Client: My target is phosphoribosyl-ATP pyrophosphatase from Actinomycetota, possibly a single domain of it: MPVHDTLVELEATIVARKGASPEDSYSARLLNNTELLQRKIVEEAHELTLELARPAIAKDRTAEECADLLYHMMVGLVTADVAFADVLQVLEGRR

The starting design is a 90-residue minibinder: SNLSDEEIRERLKRLAEENEHLPIDEFVRVMYNFVRSIGLSESVANLISEKIYDKYNIKKVFRPGDEAMRRFVKHIPDEILRIIRRYRNQ

Here is the predicted structure of the unmutated complex.
């Protein structure tokens, strides 16, 4: 499976959780609590910067923090009804 | 309170690996008790507990089961240590 198909799959998983109970699904909890989601996006971004500031980069930990940030950003896009493909089109247009 | 960051990291790694099989609530309790035993407050231990649940739940989004738990166990010690370092140095 191509790597960027993983992000498309993540988007679909989050969309599928829109109807799930916040008690049973972390994605549903975030989708139903904008303040919590915003706090978590900032938190994960900060954790990534701490990994990037290390004298010697721990590649596996950096990848994990980046993945956690990407996950929360994707929840934000789904909450806002912004397709991941639209973000990719913005980036493509900057070329 | 006298343990170095590296000693704390090794203790956290051992605890996580030894308790990988526990239900998440029991895993959290083990980590809570360790954090309290090294002198951190109830409020910091609760903050760490919340972080553990958040990271566990993120790992479950893609693939619930043993593989998600192994990745979680591998990385959670560093997440906990990061919080410990913040509050020990204040």
């Amino acid at each position: 499976m191509p790597v960027h198909d993983t992000l498309v799959e993540l988007e679909a998983t989050i969309v599928a959780r829109k109807g799930a109970s916040p008690e049973d699904s972390y994605s549903a909890r975030l989708l139903n609590n904008t303040e919590l989601l915003q706090r978590k996006i900032v938190e994960e971004a900060h954790e990534l910067t701490l990994e990037l500031a290390r004298p010697a980069i721990a590649k596996d930990r950096t990848a994990e923090e980046c993945a956690d940030l990407l996950y929360h950003m994707m929840v934000g896009l789904v909450t806002a009804d912004v397709a991941f493909a639209d973000v990719l089109q913005v980036l493509e247009g900057r070329r | 309170s006298n343990l170095s960051d590296e000693e704390i990291r090794e203790r956290l790694k051992r605890l996580a690996e030894e308790n990988e099989h526990l239900p998440i609530d029991e895993f959290v309790r083990v980590m809570y008790n360790f954090v309290r035993s090294i002198g951190l407050s109830e409020s910091v231990a609760n903050l760490i507990s919340e972080k553990i649940y958040d990271k566990y739940n993120i790992k479950k989004v893609f693939r619930p089961g043993d593989e998600a738990m192994r990745r979680f166990v591998k990385h959670i010690p560093d997440e906990i240590l990061r919080i410990i370092r913040r509050y020990r140095n204040q």

Where does it sit?

Consultant: On a helical, largely acidic surface. From the binder's third helix, Lys51, Lys55 and Lys59 form salt bridges with target carboxylates, Asp54 pairs with target Lys40, and Ile58 rests against target Tyr26, Asp68, Tyr71 and His72. Phe62, in the following loop, meets target Leu10. The fourth helix lies along target Asp60, Arg61 and Glu64. All structures and outcomes here are computed predictions, with nothing measured in a lab.

Client: Do Arg9Gly and Phe62Gln together weaken the interaction?

Consultant: Yes, they are predicted to weaken it, so the starting design stays. Gly9 removes a positive charge near target Arg61 but may loosen the first helix, while Gln62 replaces the ring against target Leu10 with a polar amide. The variant has no reliable placement, and neither mutation can be singled out.

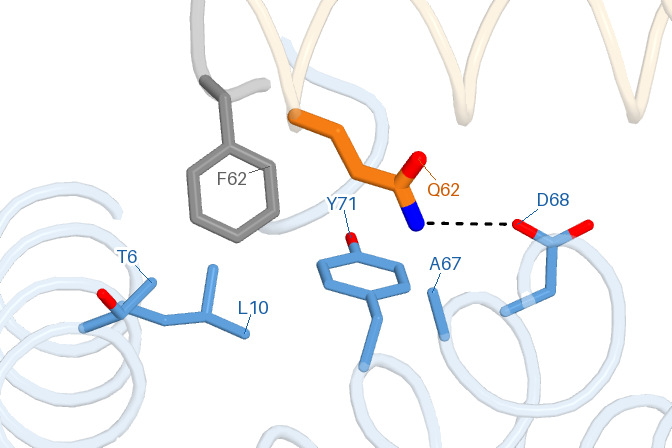
Phe62Gln near target Leu10 and Tyr71, with the old side chain gray, the new one orange and target residues blue. Each close-up shows one of several predicted models, with close polar atoms joined by dashes; the description keeps to bonds found in a majority of the models.

Client: Would Arg82Asn be preferred over the starting design?

Consultant: Yes, it is predicted to bind better and is carried forward. This fourth-helix position gives up salt bridges to target Glu51 and Glu65, and the asparagine only grazes Leu50 and Arg61. However, binder His75 and Glu79 now engage target Arg61, so the shorter side chain may let the helix settle more favorably.

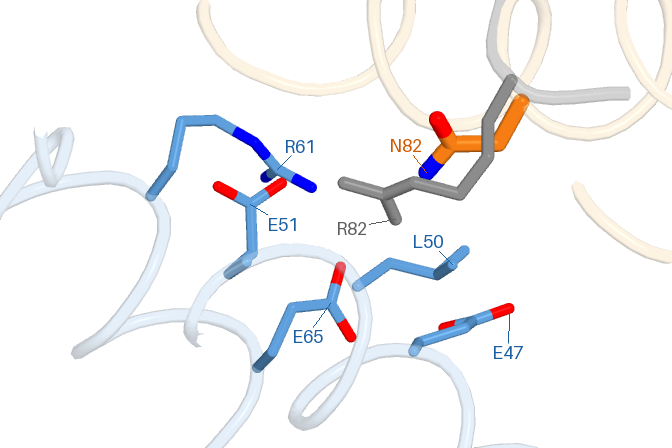
Arg82Asn with target Leu50, Glu51, Arg61 and Glu65.

Client: Does Asp78Pro strengthen binding?

Consultant: No, predicted binding gets much weaker. Binder Asp78 lies against target Arg61 from within the fourth helix. Proline removes a complementary charge and probably distorts that helix, though the variant's position is too uncertain to confirm this.

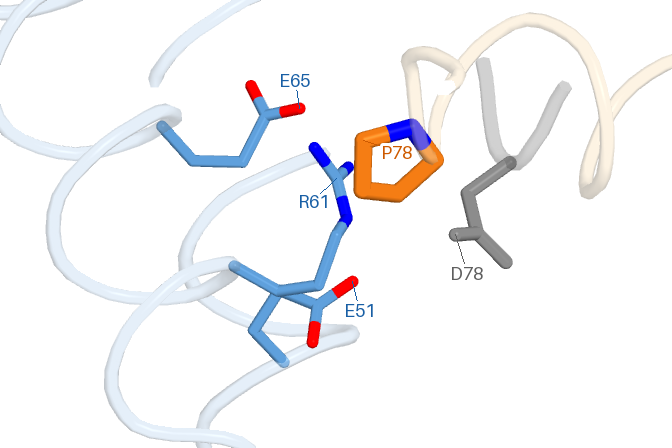
Asp78Pro, laid onto the earlier design's pose, near target Glu51, Arg61 and Glu65.

Client: Do His75Glu and Asn82Trp weaken the interaction?

Consultant: Yes, the predicted loss is large, and no convincing complex emerges. Binder His75 hydrogen-bonds to target Asp60, Arg61 and Glu64, so a glutamate there could be repelled by the acids. Trp82 may also crowd target Leu50 and Arg61.

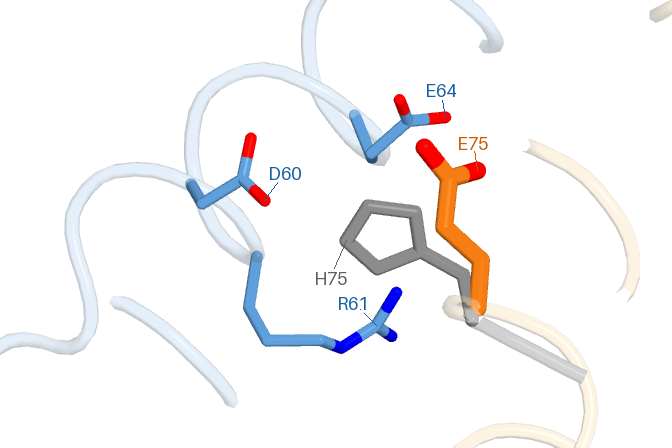
His75Glu, superimposed on the earlier design's pose, with target Asp60, Arg61 and Glu64.

Client: Would Asp54Ile be preferred over the best design so far?

Consultant: No, the existing design is expected to bind far better. Asp54, on the binder's third helix, touches target Tyr26 and pairs with Arg29 and Lys40, a basic patch on this acidic surface. Isoleucine cannot make those salt bridges, which may be why the variant finds no dependable fit.

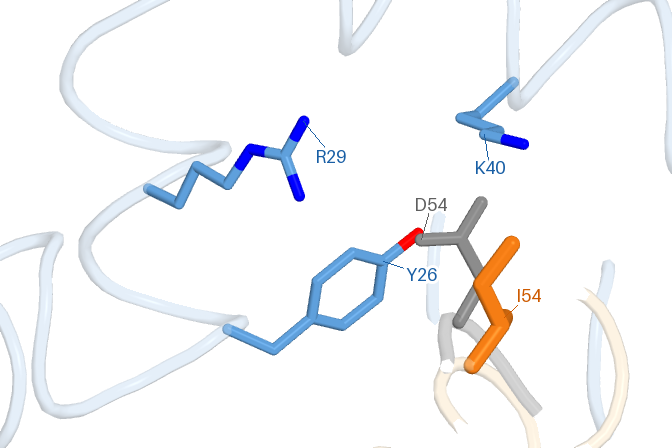
Asp54Ile beside target Tyr26, Arg29 and Lys40.

Client: Does Lys55Tyr strengthen binding?

Consultant: No, modelled binding falls sharply, leaving the pose uncertain. Binder Lys55 forms salt bridges with target Glu44, Glu47, Glu65 and Asp68. A bulky neutral ring would probably cover that cluster without compensating its charge.

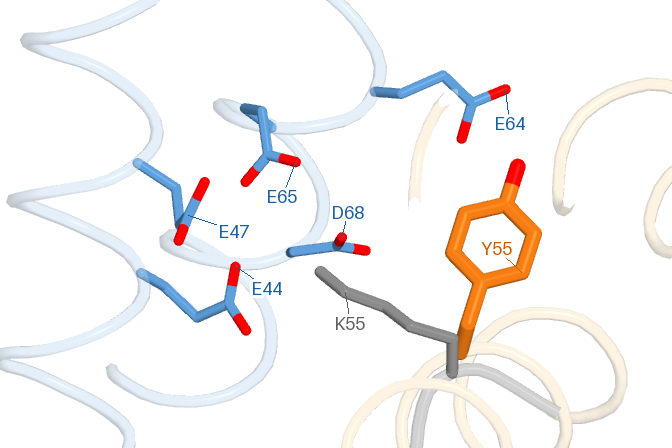
Lys55Tyr among target Glu44, Glu47, Glu65 and Asp68.

Client: Does Phe62Met weaken the interaction?

Consultant: No, the predicted interaction tightens, and Met62 is kept. In the binder's loop, phenylalanine contacts target Leu10 and Tyr71, whereas methionine lies along Glu9, Leu10 and Thr13. A flexible hydrophobic chain may follow that target helix better than a rigid ring.

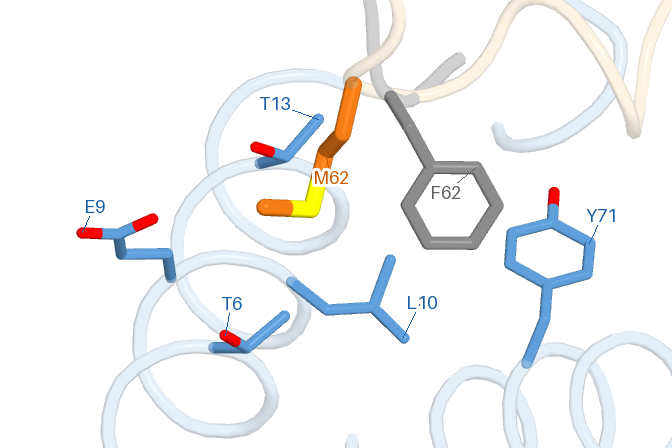
Phe62Met with target Glu9, Leu10, Thr13 and Tyr71.

Client: Would a variant with Arg9Pro, Lys51Ile and Arg63Lys be preferred?

Consultant: No, the best design so far is predicted to bind much better. Ile51 cannot keep lysine's salt bridges to target Glu43 and Glu47, Pro9 may disrupt the binder's first helix, and Lys63 could alter the loop's pairing with target Glu64. There is no trustworthy pose, and this step cannot separate the effects.

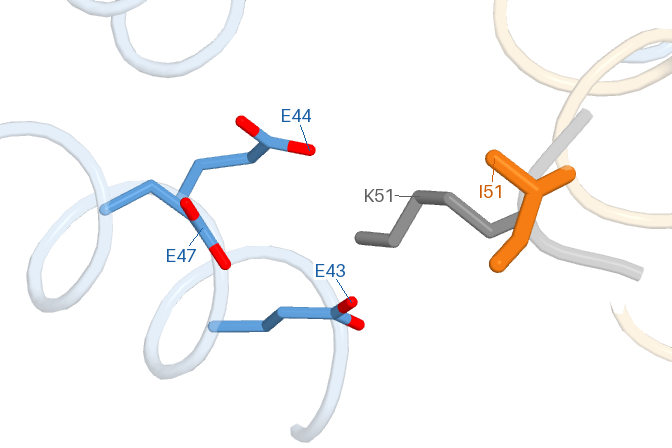
Lys51Ile facing target Glu43, Glu44 and Glu47.

Client: Do Asn57Asp, Lys59Leu and Arg86Leu strengthen binding?

Consultant: No, computed binding is far weaker, with no clear placement. Leu59 is a plausible cause, since it cannot replace lysine's salt bridges to target Glu64 and Asp68. But Asp57 also adds negative charge beside target Tyr26, and Leu86 removes a positive charge, albeit one without a stable partner.

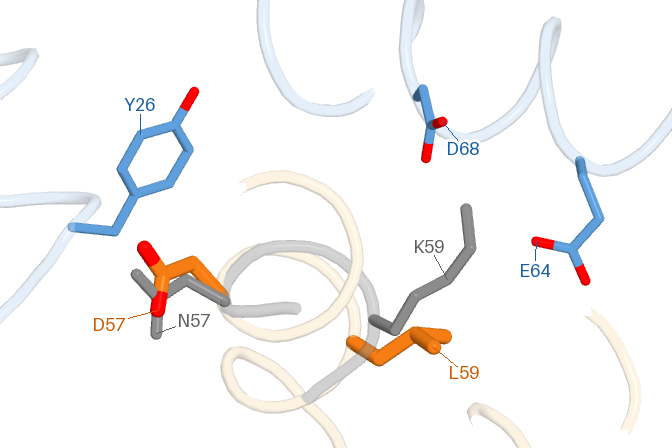
Lys59Leu and Asn57Asp with target Tyr26, Glu64 and Asp68.

Client: Do Glu20Arg, Lys59Arg and Glu79Arg weaken the interaction?

Consultant: No, it is predicted to tighten, and all three are carried forward. On the fourth helix, Glu79 pairs with target Arg61 but sits near Glu47, Glu65 and Asp68. Arg79 instead bridges to target Glu51 and Glu65, at the price of a like charge near Arg61. Binder Arg59 keeps lysine's partners, and Arg20, in a loop, has no lasting target contact. The charge reversal at 79 is a likely contributor, though it is not isolated.

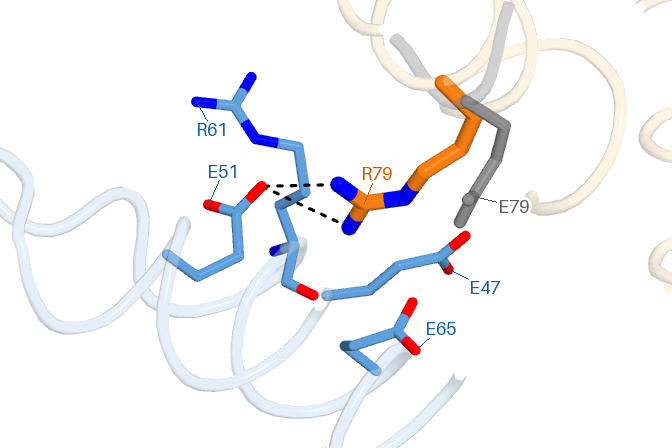
Glu79Arg among target Glu47, Glu51, Arg61 and Glu65.

Client: Would Ile58Tyr be preferred for engaging the target?

Consultant: No, the isoleucine design is expected to bind far better. Tyrosine still meets target Tyr26, Asp68 and Tyr71 and adds a hydrogen bond to Asp68, but loses His72. Binder Arg59 loses its salt bridges and Lys55 its link to target Glu65, although binder Arg79 gains others. The larger ring seems to shift the third helix's fit.

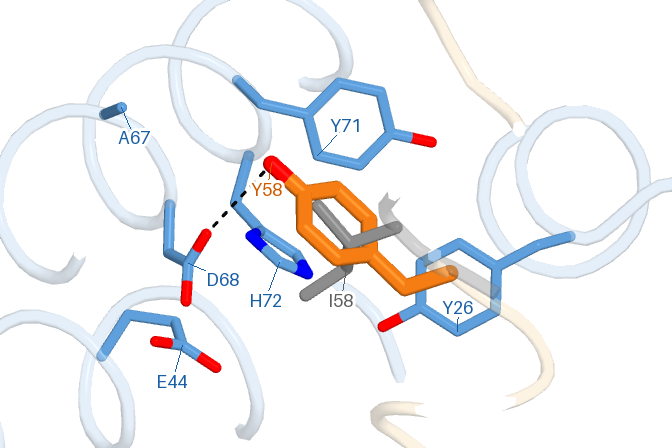
Ile58Tyr against target Tyr26, Asp68, Tyr71 and His72.

Client: Do Asn57Asp, Met62Phe and His75Tyr strengthen binding?

Consultant: No, predicted binding gets weaker. Asp57 still touches target Tyr26, Phe62 adds contact with target Thr6, and Tyr75 keeps histidine's packing while hydrogen-bonding to target Asp60. These contacts do not explain the loss, though Phe62 reverses an earlier favorable mutation.

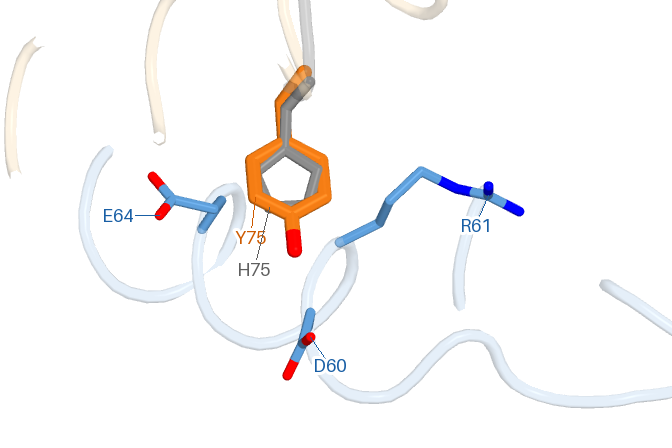
His75Tyr beside target Asp60, Arg61 and Glu64.

Client: Does Arg59Tyr weaken the interaction?

Consultant: Yes, the modelled interaction weakens. Salt bridges to target Glu64 and Asp68 give way to a hydrogen bond with Glu64, and binder Lys51 and Lys55 lose some of their pairing too. A neutral hydroxyl appears a poor substitute for positive charge here.

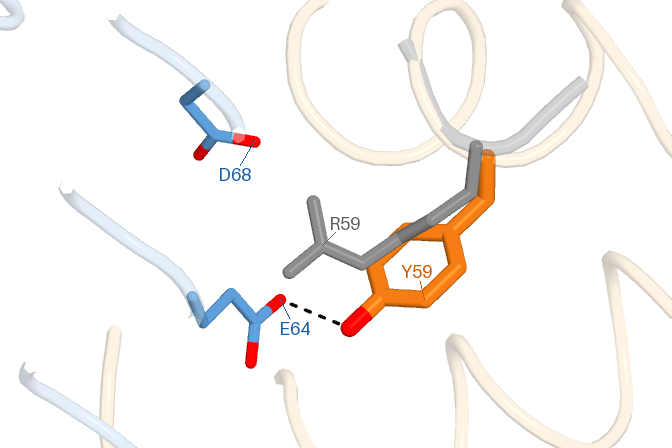
Arg59Tyr with target Glu64 and Asp68.

Client: Would Met62Asn be preferred over the best design so far?

Consultant: No, the methionine design is predicted to bind much better. Methionine rests on target Glu9 and Leu10, while asparagine only brushes Leu10 and Tyr71. It is probably too short and polar to cover this patch.

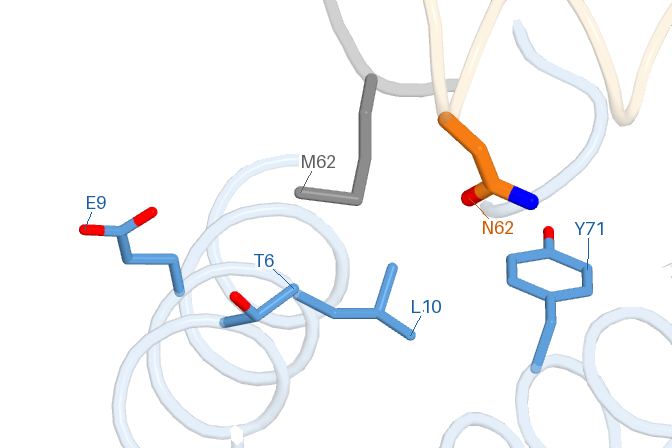
Met62Asn near target Glu9, Leu10 and Tyr71.

Client: Do Arg59Ala, Arg71Trp and Arg86Gly strengthen binding?

Consultant: No, computed binding drops steeply. Ala59 no longer reaches target Glu64 and Asp68. On the binder's fourth helix, Trp71 still touches target Glu64 but loses the salt bridge, while position 86 has no consistent contact either way. Removing so much positive charge opposite an acidic surface is the likely problem.

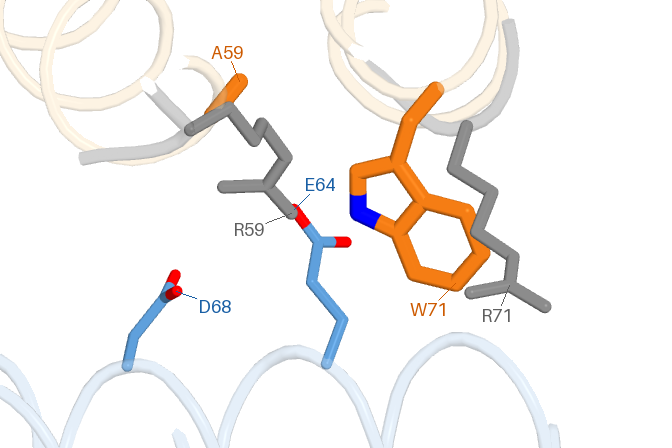
Arg71Trp and Arg59Ala with target Glu64 and Asp68.

Client: Do Ile58Trp and Met62Val weaken the interaction?

Consultant: Yes, it is predicted to be far weaker, and the binder cannot be placed reliably. Tryptophan may be too large for isoleucine's space among target Tyr26, Tyr71 and His72, and valine may be too short for target Glu9 and Leu10. Either could account for it.

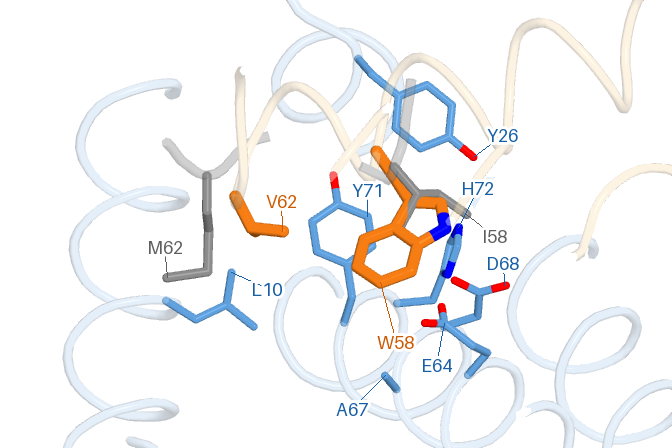
Ile58Trp and Met62Val with target Leu10, Tyr26, Tyr71 and His72.

Client: Would the Lys55Phe variant be preferred?

Consultant: No, the lysine design is expected to bind far better. Like tyrosine, phenylalanine offers no charge to the acid cluster around target Glu44 and Asp68, and yields no credible pose. Both steps suggest that this position needs a slender, positive side chain.

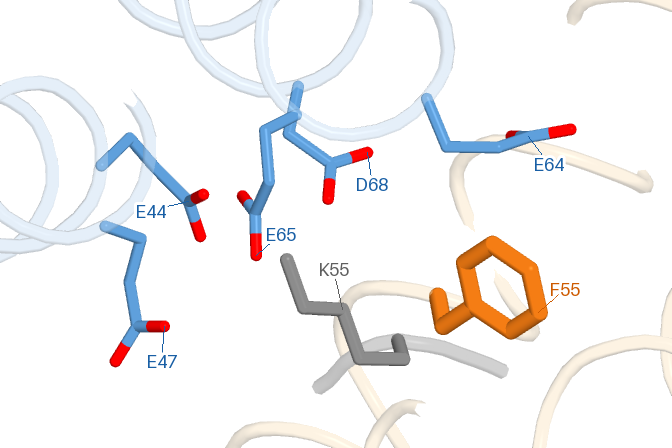
Lys55Phe among target Glu44, Glu47, Glu65 and Asp68.

Client: Does Lys51Leu strengthen binding?

Consultant: No, predicted binding gets much weaker. Lysine pairs with target Glu43 and Glu47, whereas leucine merely skims Glu47. As a lone mutation, it supports the idea that losing this charge also hurts the variant containing Lys51Ile.

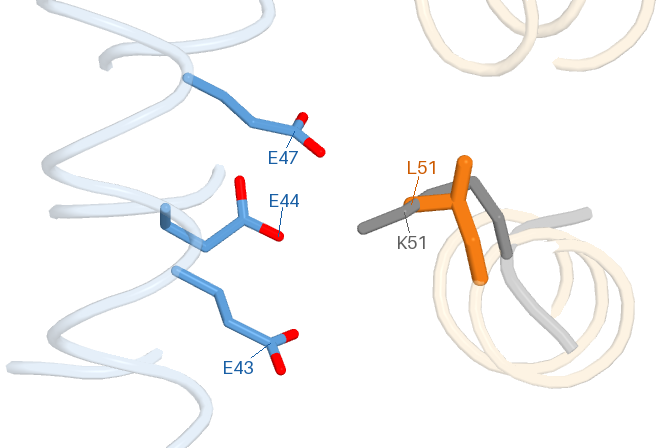
Lys51Leu facing target Glu43, Glu44 and Glu47.

Client: Do Glu10Arg and His75Phe weaken the interaction?

Consultant: No, the computed interaction tightens, and both are kept. Phe75 lies against target Asp60, Arg61 and Glu64, as histidine does, and binder Arg71 gains a hydrogen bond to the backbone of target Asp60. The ring may better cover the nonpolar parts of those side chains. Arg10, on the first helix, has no regular target contact but could add long-range attraction, so the credit cannot be assigned.

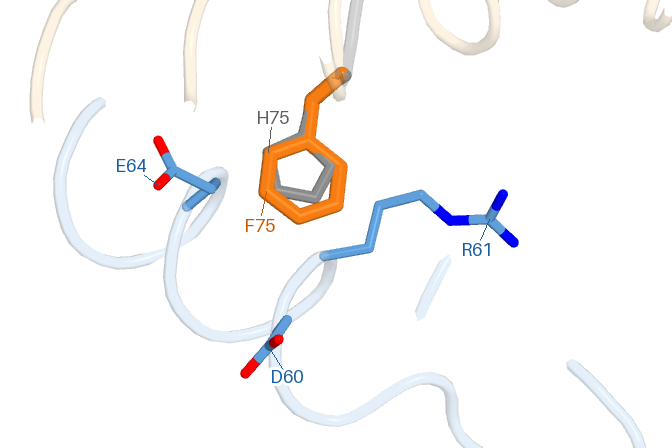
His75Phe against target Asp60, Arg61 and Glu64.

Client: Which design is best overall?

Consultant: The one carrying Glu10Arg, Glu20Arg, Lys59Arg, Phe62Met, His75Phe, Glu79Arg and Arg82Asn: SNLSDEEIRRRLKRLAEENRHLPIDEFVRVMYNFVRSIGLSESVANLISEKIYDKYNIRKVMRPGDEAMRRFVKFIPDRILNIIRRYRNQ

It is predicted to bind far better than the start, with a confidently modelled interface.

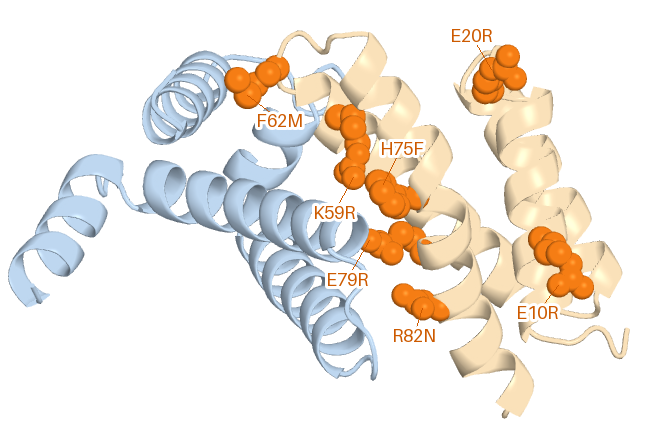
The final complex, with the target pale blue, the binder pale orange and side chains that differ from the start as orange spheres.

Client: So what does this target want from a binder?

Consultant: The predictions favor a positive stripe on the third helix, Lys51, Lys55 and Arg59, facing the target's acids, with Asp54 answering target Lys40. They also favor hydrophobic side chains of the right shape: compact Ile58 among the target's rings and flexible Met62 on target Leu10.

On the fourth helix, they favor Asp78 beside target Arg61 and asparagine over arginine at 82. Arg71, Phe75 and Arg79 complete that face, though their support comes only from combined mutations. They disfavor neutralizing the stripe or position 54, large rings at 58, polar amides at 62, and proline within the fourth helix.